The target is a ParE-like toxin domain-containing protein from Acidobacteriota.

Target sequence: MNRLRSFLTPGFRKLYGELPEHVQRQADEKYRLFRENPFHPPLEFQTKGKVWTVAIGRSYRAIARRIDDELHWVWTGSHEAYNSILKRFK

Starting nanobody, numbered sequentially along its chain: QVQLVESGGGLVQAGGSLRLSCAASGRTDGIALMGWFRQAPGKEREFVAVVFVGLGLIDYAHSVKGRFTISRDNAKNTVYLQMNSLKPEDTAVYYCAVKATTSSGRTAVYWGQGTQVTVSS

All structures and outcomes here come from computational predictions of the interface, not from measurements.

The first mutant is Ile31Glu, in the nanobody's CDR1, where the isoleucine only grazes target Thr47. Predicted affinity falls sharply, and the nanobody can no longer be placed reliably on the target. So light a contact does not explain so large a loss, though a negative charge may disturb the loop. The starting sequence remains the working design.

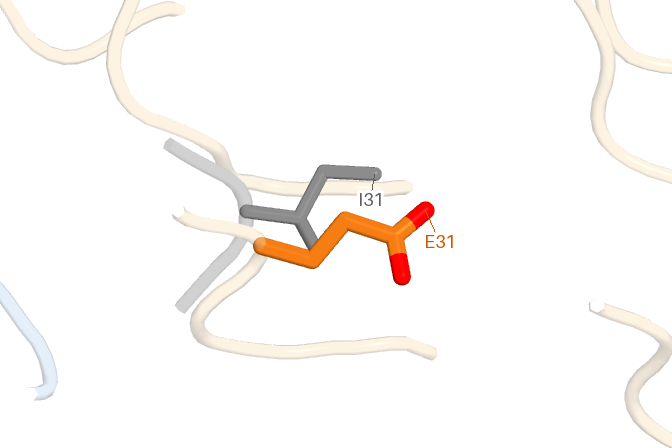
Close-up of Ile31Glu, with the old side chain in gray and the new in orange; target residues, blue when shown, are too distant to appear. Only one of the repeated predictions is pictured each time, with dashes for its possible hydrogen bonds; the text goes by what most predictions agree on, which may be fewer bonds.

Met34Phe puts an aromatic ring at a CDR1 position that lightly touches target Phe39. The mutant ranks about the same and is not kept. The ring makes the same marginal contact as the methionine, which suggests that extra bulk here adds little to the interface.

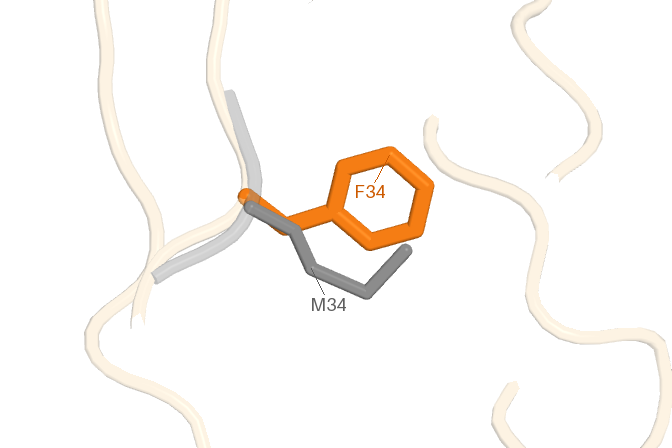
Met34Phe, with no target residue near enough to draw.

Next come Ala32Pro, Leu57Phe and Lys99Arg, one in each CDR. Ala32 rests against target Phe45 and Trp52, and Leu57 against target Leu4, Arg66, Asp69 and Leu71. Lys99 hydrogen-bonds to the target backbone at Pro38, Phe39, His40 and Leu43. The modelled interaction gets much weaker, with no dependable binding pose. Arginine keeps the charge, but its broad guanidinium group may not fit where backbone carbonyls surround a compact lysine tip. Either of the other mutations could also be responsible.

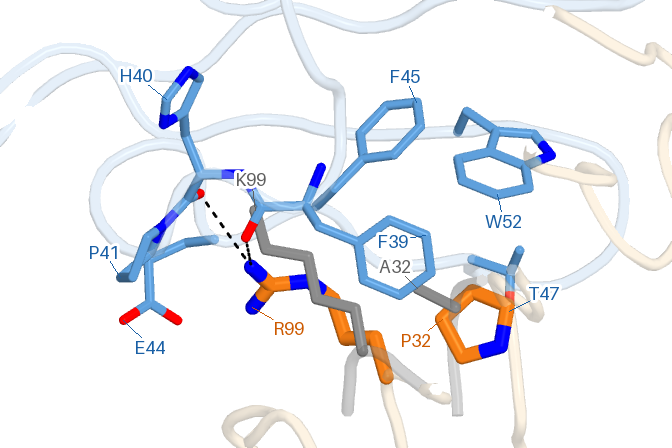
Lys99Arg and Ala32Pro, with target residues including Phe39, His40, Phe45 and Trp52.

Another mutant combines Gly35Tyr, Phe52Tyr and Leu55Trp. Gly35 in CDR1 just reaches target Phe39. In CDR2, Phe52 lies against target Leu4, Phe34, Pro38 and Trp52, while Leu55 meets target Val51, Trp52 and Arg66. The combination is computed to be strongly unfavorable, and its position on the target is uncertain. All three side chains grow, and the hydroxyl at position 52 would enter nonpolar surroundings, so crowding or a buried polar group may be the cause.

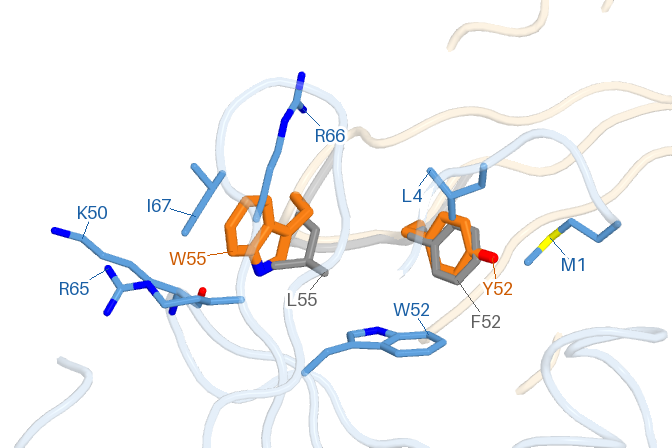
Leu55Trp and Phe52Tyr laid onto the earlier design's pose, with target residues including Leu4, Trp52 and Arg66.

Leu33Met changes a CDR1 residue that sits against target Pro38, Phe39 and Trp52. This mutant is predicted to bind more weakly. Methionine reaches the same partners, but the neighboring Ala32 loses its contact with target Phe45. Branched leucine may hold this part of the loop in place better than a flexible, unbranched chain does.

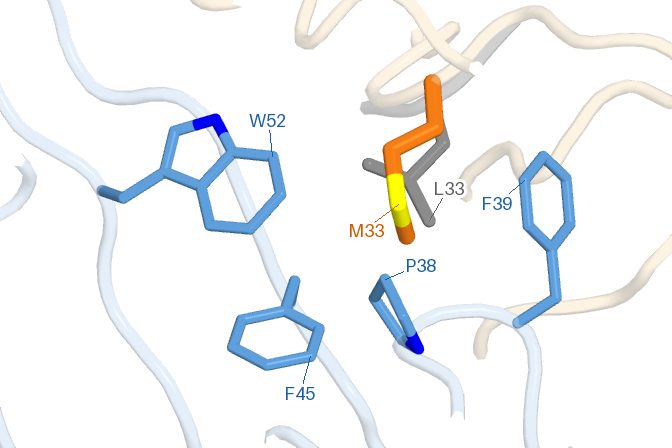
Leu33Met beside target Pro38, Phe39, Phe45 and Trp52.

Thr102Ile alters a CDR3 residue with no consistent target contact. Predicted affinity rises, and this becomes the working design. Isoleucine makes no lasting contact either. Further along the loop, however, Thr107 trades a hydrogen bond to the backbone of target Leu43 for one from its own backbone to target Glu44. The benefit is probably indirect, through the shape of the loop.

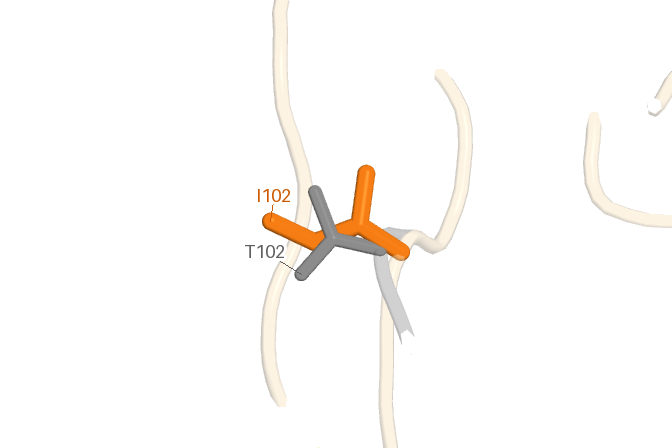
Thr102Ile, with no target residue within drawing range.

Gly54Leu adds a side chain in CDR2, where the glycine brushes target Thr47. The mutant ranks far worse and is set aside. Leucine does pack against Thr47, and nanobody Val50 gains contact with target Pro38. But nanobody Val53 loses its backbone hydrogen bond to target Thr47, and Leu33 parts from target Trp52. In this setting, making room for leucine seems to cost more than its packing returns.

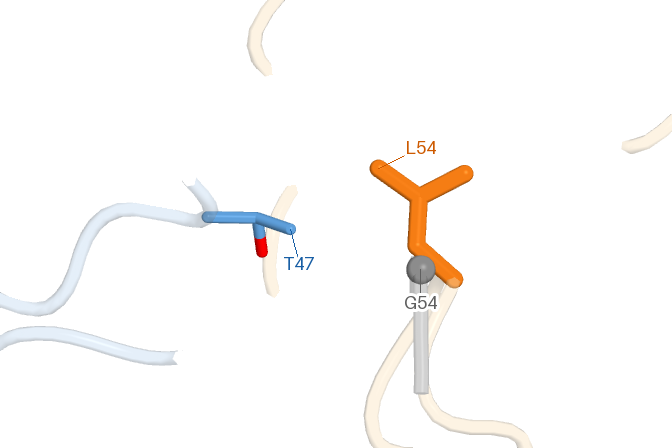
Gly54Leu next to target Thr47.

Gly54Leu is then tried together with Leu55His and Thr101Ser. In the working design, Gly54 skims target Thr47, Leu55 lies against target Val51, Trp52 and Arg66, and Thr101 in CDR3 scarcely reaches target Gln46. The modelled interaction gets much stronger, and all three mutations join Thr102Ile in the working design.

Leu54 now contacts target Thr47, Lys50, Val51 and Trp52. His55 keeps the contacts with target Trp52 and Arg66 and hydrogen-bonds to the backbone of target Lys50, while Ser101 hydrogen-bonds to target Gln46. Nanobody Ala32, Leu33 and Phe47 gain contacts with target Gln46, Phe45 and Asn37, respectively, although the losses seen with Gly54Leu alone recur. One reading is that replacing Leu55 lets Leu54 settle onto target Val51, but the shares of histidine and serine cannot be separated. A mutation that is harmful alone can thus belong to a favorable combination.

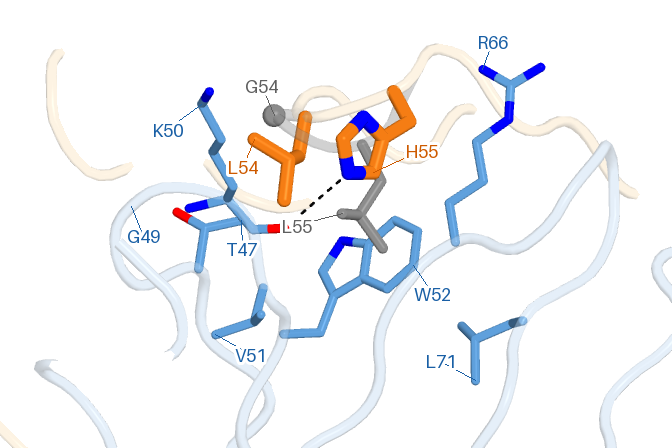
Leu55His and Gly54Leu, with target residues including Thr47, Lys50, Val51, Trp52 and Arg66.

The next mutant carries Leu33Gly, Phe52Leu and Gly105Arg. Leu33 now touches target Pro38, Phe39 and Phe45, and Phe52 is surrounded by target Leu4, Phe34, Pro38, Phe45, Trp52 and Leu71. The backbone of Gly105, in CDR3, hydrogen-bonds to target Gln46. Predicted affinity drops steeply, and no reliable pose emerges. Shrinking two hydrophobic side chains probably leaves gaps, and arginine may restrict a turn that glycine allows, but these effects are not tested separately.

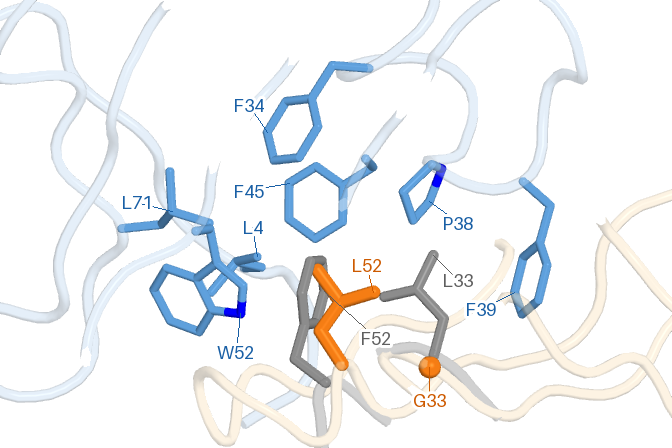
Phe52Leu and Leu33Gly laid onto the earlier design's pose, with target residues including Phe34, Pro38, Phe39, Phe45 and Trp52.

Ile58Thr places a smaller, polar residue at a CDR2 position in faint contact with target Leu4. The mutant is predicted to bind more tightly and becomes the working design. Threonine has no steady partner on the target, but the surrounding contacts shift. Target Leu4 gains nanobody Phe47 and loses Phe52 and Leu57. Nanobody Leu57 reaches target Glu70, Asp59 hydrogen-bonds to the backbone of target Arg5, and His55 gives up its backbone hydrogen bond to target Arg66. A small resettling of CDR2 may account for the gain.

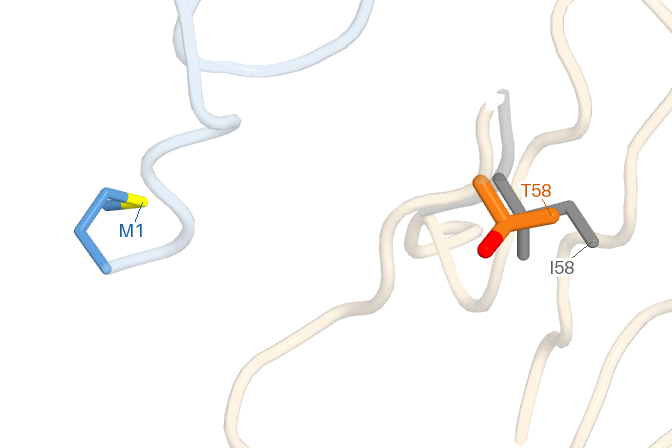
Ile58Thr, shown with target Met1.

Ser101Lys replaces the CDR3 serine that hydrogen-bonds to target Gln46. The change is computed to be unfavorable, so serine stays. The hydrogen bond disappears, and the new lysine lies close to target Lys48. Nanobody Arg106 gains a salt bridge with target Glu44 but loses its backbone hydrogen bond to Gln46. Repulsion between like charges and the lost bonds probably outweigh that salt bridge.

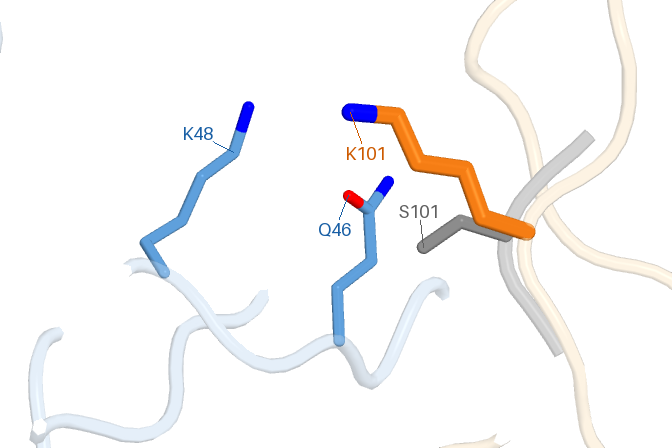
Ser101Lys near target Gln46 and Lys48.

Leu33Phe, Leu54Asp and Leu57Ser exchange three interface leucines. Leu33 covers target Pro38, Phe39 and Phe45; Leu54 covers target Thr47 and Lys50 through Trp52; and Leu57 covers target Trp52 and Asp69 through Leu71. The result ranks far worse, without a trustworthy placement on the target. Putting charged and polar groups against largely nonpolar surface is a likely cause, though the larger ring at position 33 may contribute.

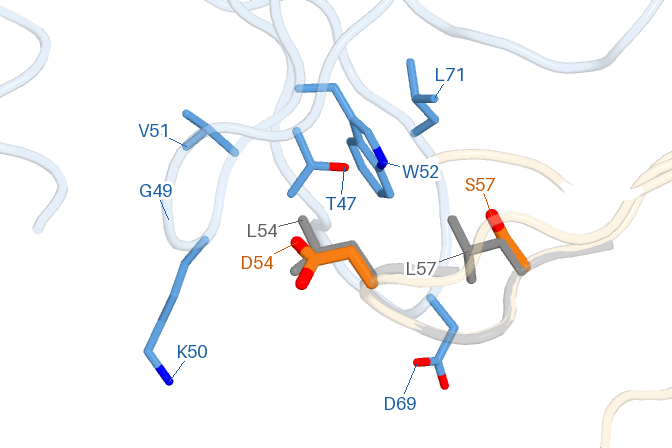
Leu54Asp and Leu57Ser laid onto the earlier design's pose, with target residues including Thr47, Val51, Trp52, Asp69 and Leu71.

His55Trp enlarges the CDR2 ring that rests on target Trp52 and Arg66. The modelled interaction gets weaker, and histidine is retained. Tryptophan touches the same residues, so the contacts do not explain the loss; a smaller, more polar ring may simply fit better.

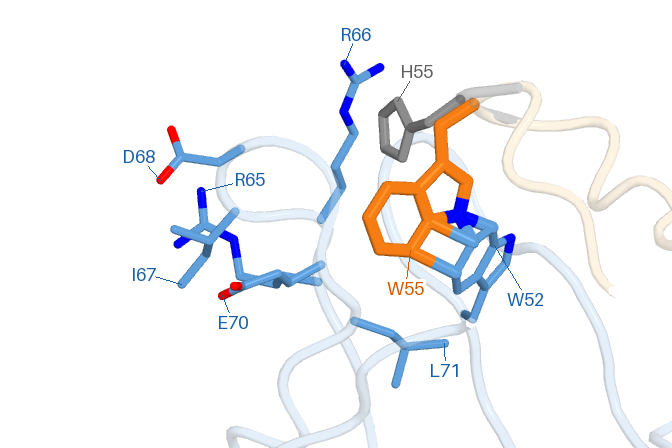
His55Trp among target residues including Trp52, Arg66 and Leu71.

Met34Phe, Gly105Ile and Thr107His come together in another mutant. Met34 is at the fringe of target Phe39. In CDR3, the Gly105 backbone bonds to target Gln46, while Thr107 hydrogen-bonds to target Glu44 through both backbone and side chain. Binding is predicted to be far weaker, and the pose becomes uncertain. Because Met34Phe alone makes little difference in the starting design, suspicion falls on the CDR3 mutations, whose bulk could disrupt these closely spaced hydrogen bonds.

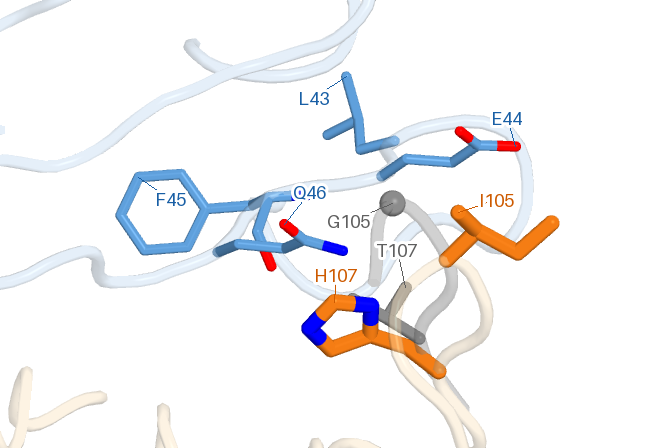
Thr107His and Gly105Ile beside target Leu43, Glu44, Phe45 and Gln46.

Leu33Trp puts the largest side chain where leucine meets target Pro38, Phe39 and Phe45. Predicted affinity falls a long way, and no convincing complex is modelled. Together with the methionine result, this suggests that the site selects for leucine's size and shape, and that hydrophobicity alone is not enough.

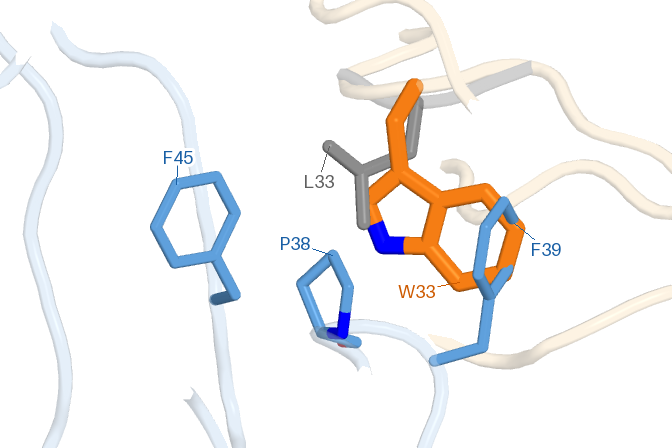
Leu33Trp laid onto the earlier design's pose, with target Pro38, Phe39 and Phe45.

Met34Ile, Leu54Asp and Ser103Pro span all three CDRs. Met34 has only its glancing contact with target Phe39, Leu54 lies on target Thr47, Lys50, Val51 and Trp52, and the Ser103 backbone hydrogen-bonds to target Gln46. The set is computed to be highly unfavorable and yields no reliable pose. Both mutants containing Leu54Asp fare badly, consistent with a cost for burying a charge, but neither isolates it. Proline could also distort CDR3, since it constrains the backbone and removes an amide hydrogen.

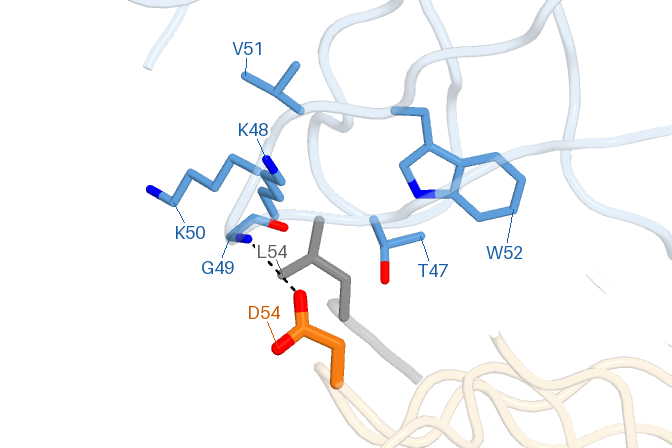
Leu54Asp with the target stretch from Thr47 to Trp52.

The best design overall carries Gly54Leu, Leu55His, Ile58Thr, Thr101Ser and Thr102Ile. It ranks far better than the starting nanobody, and its interface is predicted with confidence.

Final sequence: QVQLVESGGGLVQAGGSLRLSCAASGRTDGIALMGWFRQAPGKEREFVAVVFVLHGLTDYAHSVKGRFTISRDNAKNTVYLQMNSLKPEDTAVYYCAVKASISSGRTAVYWGQGTQVTVSS

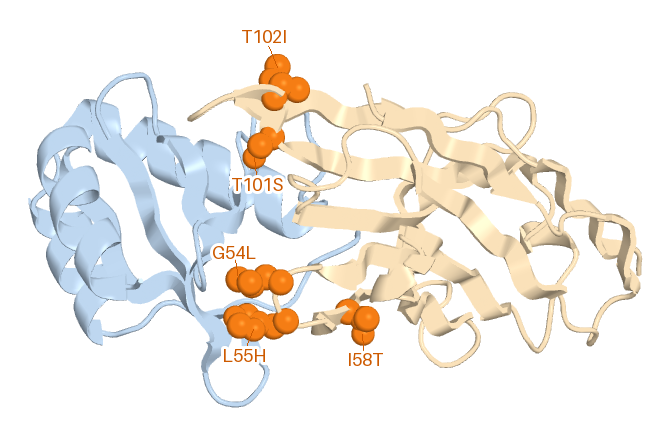
The whole final complex, with the target in pale blue, the nanobody in pale orange and the side chains that differ from the start as orange spheres.

The predictions favor a binder that covers this target's nonpolar surface with closely fitted hydrophobic side chains. Nanobody Leu33 and Phe52 meet the patch around target Pro38 and Phe45, Leu54 and Leu57 pack against target Trp52, and Phe37, Val50, Ala97 and Val109 gather around target Phe39. Leucine at position 54 is favored only in the company of His55 and Ser101.

The favored polar contacts come mostly from CDR3: Lys99 bonds to the target backbone, Thr107 to target Glu44, and Ser101 and the backbone at positions 103, 105 and 106 to target Gln46. Nanobody Thr58 and Ile102 appear to help indirectly.

In the binder, the predictions argue against glutamate at 31, methionine or tryptophan at 33, tryptophan at 55 and lysine at 101. Less certainly, because the evidence comes from combined mutations, they also disfavor shrinking the central hydrophobic residues, making them polar, or putting bulky or rigid residues into the CDR3 stretch that runs along target Glu44 and Gln46.